# Reshaping a minibinder for an Actinomycetes response regulator

Target, a two-component system response regulator from Actinomycetes, possibly a single domain: MAGFAAGDGDRLAGAGLTTREGEVLRLMARGPSDAEIAAELVLGVETVTTQVAGALAKTGSRNRTQAVVAAYSSGFVDPRFPVR

Starting minibinder: SSEALKNLIKNLNFDGYTAEDLVDVFANFIKILKADLDDGDGDDGNDDDIDDIIETAKLFYEVLAKRIDELGDDDDSKKAKAKIDAILKDFLNA

The site is a largely nonpolar patch around target V68, V69 and Y72, flanked by target R62–T65 and a loop carrying target P79 and R80. The binder meets it with helices 1 and 2 and the loop between them.

All structures and binding changes here are computed predictions, not measurements. Each variant mutates the incumbent, the best binder so far, and is compared with it. Residues are the binder's unless marked as the target's.

## Helices 1 and 2 and their connecting loop

Are S2E, L8V and Y17H together favourable for binding the target?

Result: No, predicted binding weakens. H17 hydrogen-bonds to the backbone of target R80 but loses tyrosine's bond to target D78 and packing against target P79. V8 trades target A70 for S73, and E2 makes no lasting contact. Either smaller side chain could be responsible. The starting design stays.

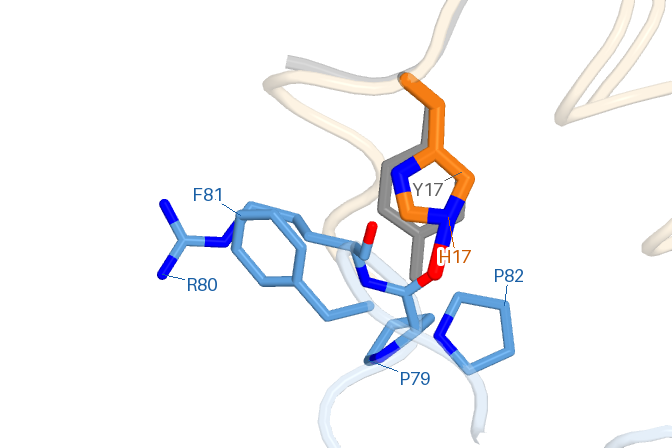
Y17H near target P79–P82, with the old binder laid onto the new pose (old side chain gray, new orange, target blue). Each close-up shows one of several predicted models, with close polar atoms joined by dashes; only those that persist from model to model count as bonds in the text.

Should A35L be avoided?

Result: No, it boosts predicted binding and is kept. On helix 2, alanine only grazes target R64, whereas leucine rests against target G31, S33 and R64. The added packing apparently outweighs losing D21's salt bridge to target R80 and N28's hydrogen bond to target A29.

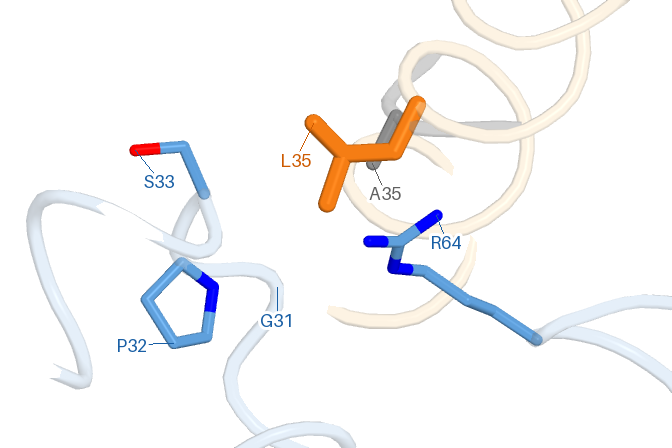
A35L beside target G31, P32, S33 and R64.

How does predicted affinity change with V25W, I32Y and D36H?

Result: It falls sharply, and the variant is dropped. In the incumbent, V25 touches target P79, I32 nestles among target A29, R64, T65 and V68, and D36 hydrogen-bonds to target R64 and T65. The bulkier replacements may crowd this face, but no reliable pose emerges to show it.

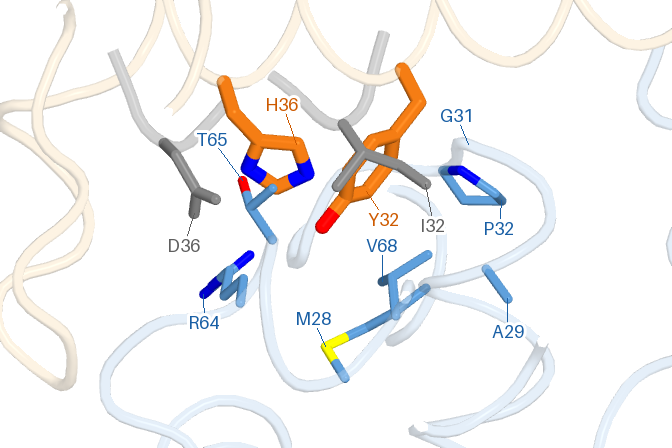
I32Y and D36H near target A29, R64, T65 and V68.

Could you say whether L8K, K10R and D15E make a favourable set?

Result: Yes, predicted binding improves, and all three are carried forward. K8 leans on target V69 as leucine does, while positions 10 and 15 stay off the interface. The contacts do not explain the gain.

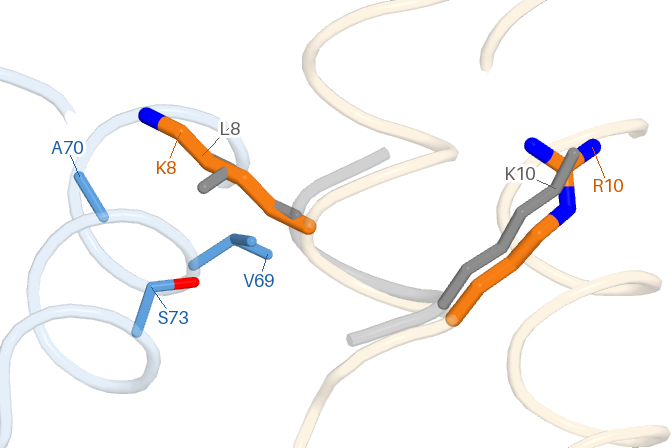
L8K and K10R, with target V69, A70 and S73.

Should Y17V, T56I and D76E be avoided?

Result: Not necessarily; the set is predicted to be neutral, so the incumbent stays. V17 still meets target P79 and R80 without the hydrogen bond to target D78, suggesting that bond is dispensable. Position 56 still just brushes target T65, and position 76 remains out of contact.

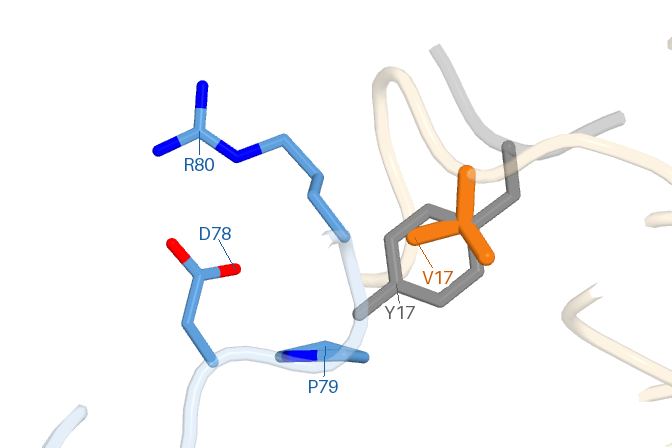
Y17V beside target D78, P79 and R80.

## Helix 2 and the surface around target R64

What happens to predicted affinity with Y17Q, L35F and D36E?

Result: It falls steeply, and none is kept. Q17 retains target P79 but loses target D78 and R80, and F35 loses target G31. E36 preserves aspartate's hydrogen bonds but not its packing against target R64. The damage cannot be assigned to one mutation.

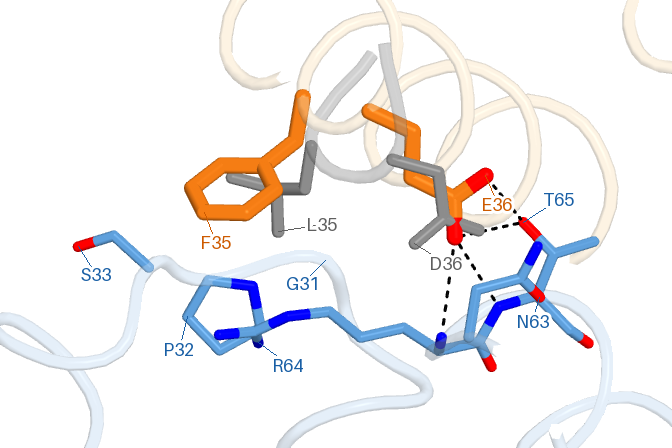
D36E and L35F near target G31, S33 and N63–T65.

Is D36E alone a favourable change?

Result: No, predicted binding weakens, so D36 stays. Aspartate hydrogen-bonds to the backbone of target R64 and T65 and to the latter's side chain, as a carboxylate capping a helix often does. Here glutamate touches only target N63, and D39 loses its salt bridge to target R64. The charge is unchanged, so the extra length probably makes the fit less dependable.

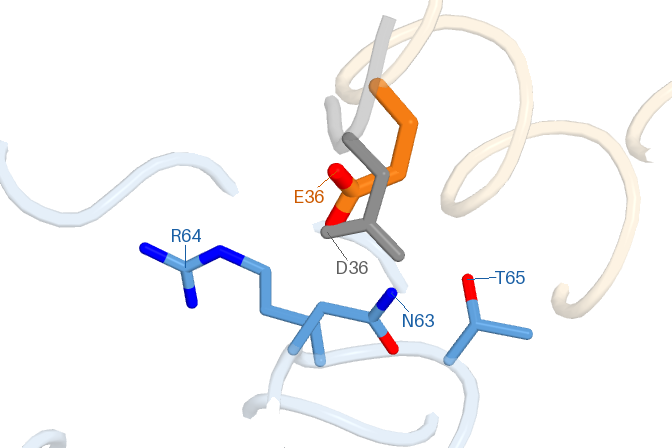
D36E beside target N63, R64 and T65.

Should N28W with K31T be avoided?

Result: Yes, predicted binding drops greatly, and the pair is discarded. N28 and K31 lie against target R30 and G31 respectively, but the variant cannot be placed with confidence. Tryptophan may be too large here, or threonine too short.

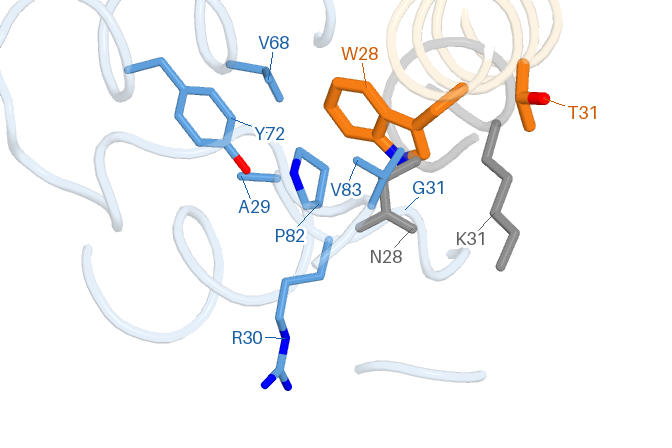
N28W and K31T near target A29, R30, G31 and Y72.

How does predicted affinity respond to F29W and L35R?

Result: It falls, and the incumbent stands. F29 covers target T65 and V69, whereas W29 meets target Y72 instead. R35 gains a hydrogen bond to the backbone of target G31 and a salt bridge to target E36, but leaves target R64. The new polar links apparently do not repay the lost packing.

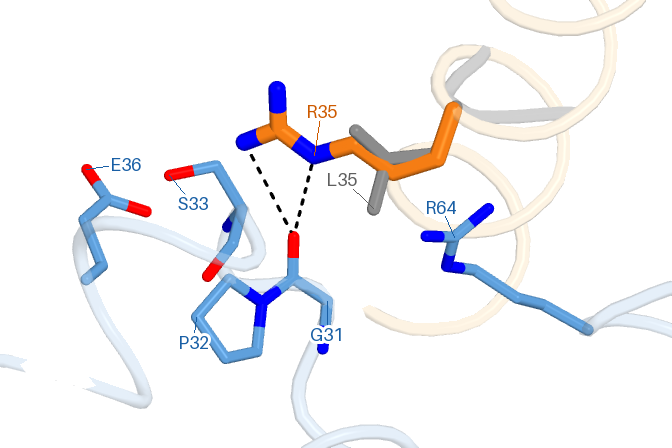
L35R near target G31, S33, E36 and R64.

Is it favourable to combine K8L, L35A and N46D?

Result: No, predicted binding is far weaker, and the set is rejected. A35 gives up target G31 and S33, L8 adds target A70, and loop position 46 makes no contact either way. The earlier gain from A35L alone suggests that reversing it explains part of the loss.

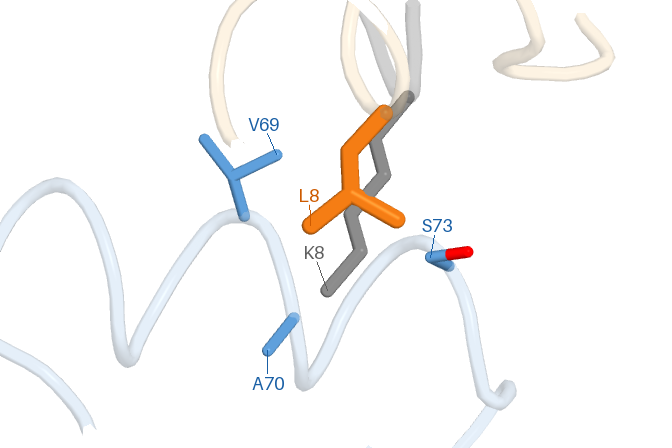
K8L beside target V69, A70 and S73.

Should D21R with D36G be avoided?

Result: Yes, the pair sharply lowers predicted binding and is dropped. R21 keeps target R80 and adds a hydrogen bond to the backbone of target P79. Glycine, lacking a side chain, loses all of D36's contacts, while L35 and D39 disengage from target R64. That loss seems the likelier cause.

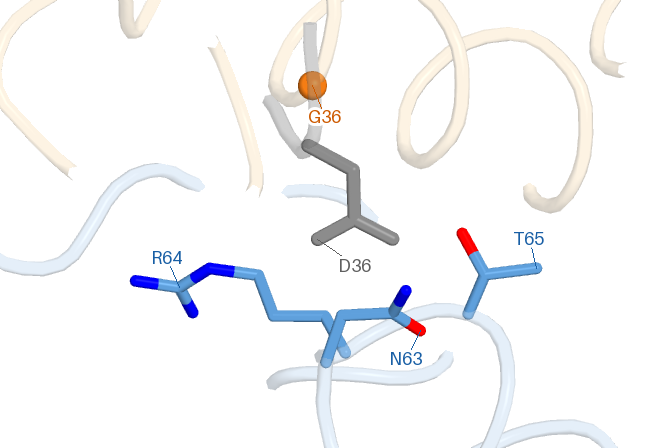
D36G beside target N63, R64 and T65.

## Helix 3 and the central patch

What do L33V and D52E do to predicted affinity?

Result: It rises, and both join the incumbent. The smaller V33 eases away from target T65. On helix 3, D52 has no steady partner, but the longer E52 forms a salt bridge with target R62, and D36 gains one with target R64. Better pairing with these arginines plausibly helps, though neither mutation is tested alone.

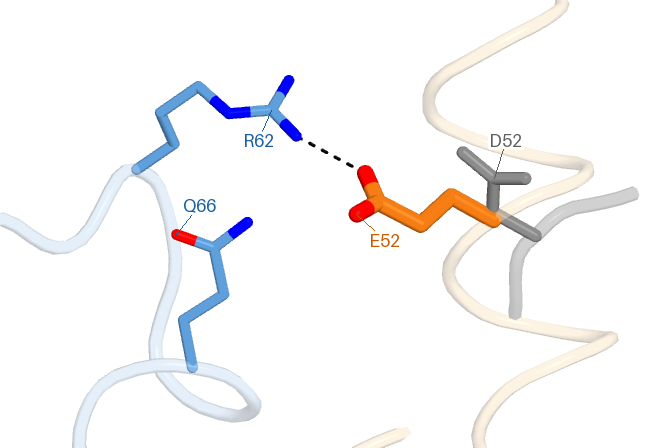
D52E near target R62 and Q66.

Could you say whether L5V, V25T and D36L are favourable together?

Result: No, predicted binding is much weaker, and none is kept. In the incumbent, L5 rests on target Q66 and V69, and V25 on target P79; the variant has no trustworthy pose. Leucine cannot supply D36's hydrogen bonds, a likely cost, though shortening position 5 or making position 25 polar may contribute.

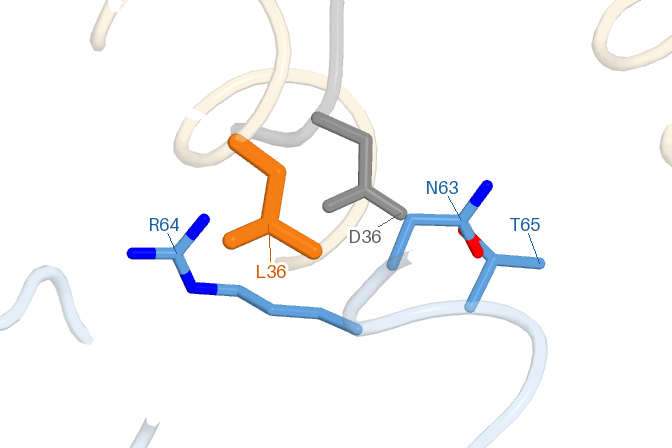
D36L near target N63–T65, with the variant laid onto the earlier design's pose.

Should L12H, L35V and D39E be avoided?

Result: Yes, together they cut predicted binding severely, so the incumbent stays. H12 swaps packing against target Y72 for hydrogen bonds to the backbone of target Y72 and S73. V35 loses target S33, and E39 loses the salt bridge to target R64. The weakened hold of helix 2 may outweigh the new bonds.

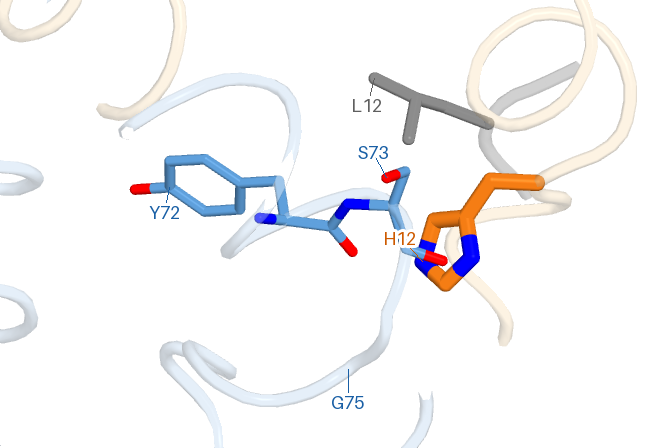
L12H beside target Y72, S73 and G75.

How does predicted affinity change with L12F, N28T and E52Q?

Result: It holds about steady, and the set is not adopted. F12 adds target V69 to its contacts, and T28 still meets target R30. Q52 exchanges the salt bridge with target R62 for a hydrogen bond to target Q66. Gains and losses may cancel.

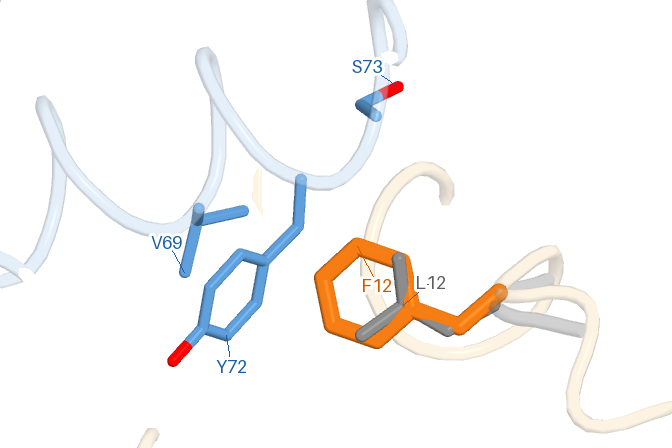
L12F beside target V69, Y72 and S73.

## The target's P79 loop and the middle of helix 2

Are S2A, Y17V and D21R a favourable combination?

Result: Yes, predicted binding improves, and all three are kept. Where D21 only touches target R80, R21 also reaches target P82 and hydrogen-bonds to the backbone of target P79 and F81. V17 keeps its packing without the bond to target D78, and position 2 stays unengaged. Arginine suits exposed backbone carbonyls and is the likeliest contributor, though it is never isolated.

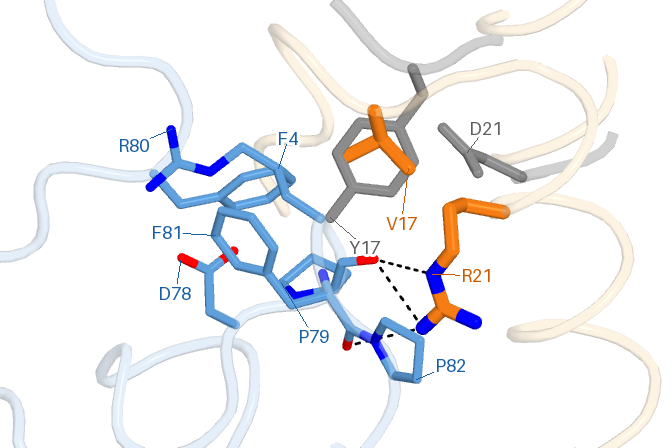
Y17V and D21R along target D78–P82.

Should I32V with A94Q be avoided?

Result: No, the pair boosts predicted binding and is adopted. V32 keeps target R64 and V68 but releases target A29 and T65, while F29 gains target V68. Terminal position 94 makes no contact before or after. The smaller valine may let helix 2 settle more comfortably.

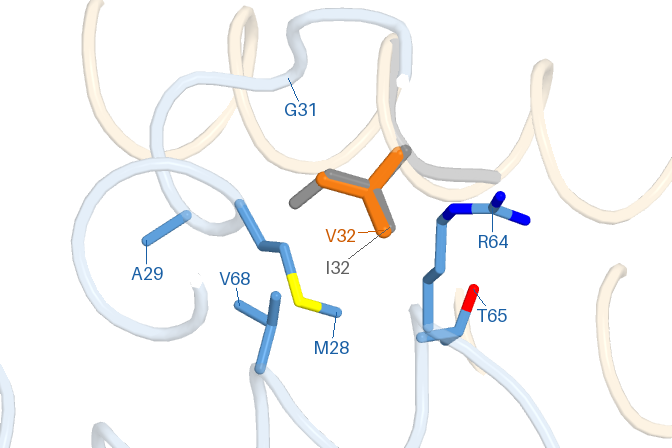
I32V near target A29, R64, T65 and V68.

## The whole interface

This last variant is the overall best, predicted to bind far better than the start, with a confidently modelled interface. It carries S2A, L8K, K10R, D15E, Y17V, D21R, I32V, L33V, A35L, D52E and A94Q.

Final sequence: SAEALKNKIRNLNFEGVTAERLVDVFANFIKVVKLDLDDGDGDDGNDDDIDEIIETAKLFYEVLAKRIDELGDDDDSKKAKAKIDAILKDFLNQ

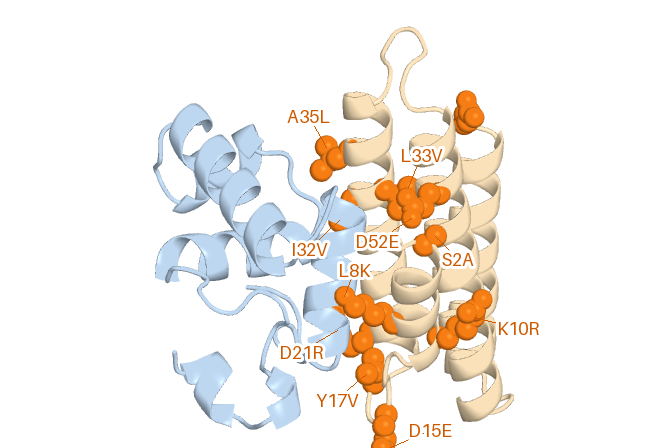
The final complex, target pale blue and binder pale orange, with side chains that differ from the start as orange spheres.

What does this target want from a binder? The predictions favour a nonpolar core of L5, I9, L12, V25, F29 and V32 over target V68, V69 and Y72, with leucine at 35 against target S33 and R64. They favour aspartate at 36 for the backbone of target R64 and T65, and acidic D39, D49 and E52 facing target R64 and R62. At the target's P79 loop, the best design pairs nonpolar F14 and V17 with a long hydrogen-bond donor, R21.

The predictions argue against replacing D36, even with glutamate. Variants that put tryptophan at 25, 28 or 29, put tyrosine at 32, or replace L35 also fare worse, although those warnings rest mostly on combined mutations.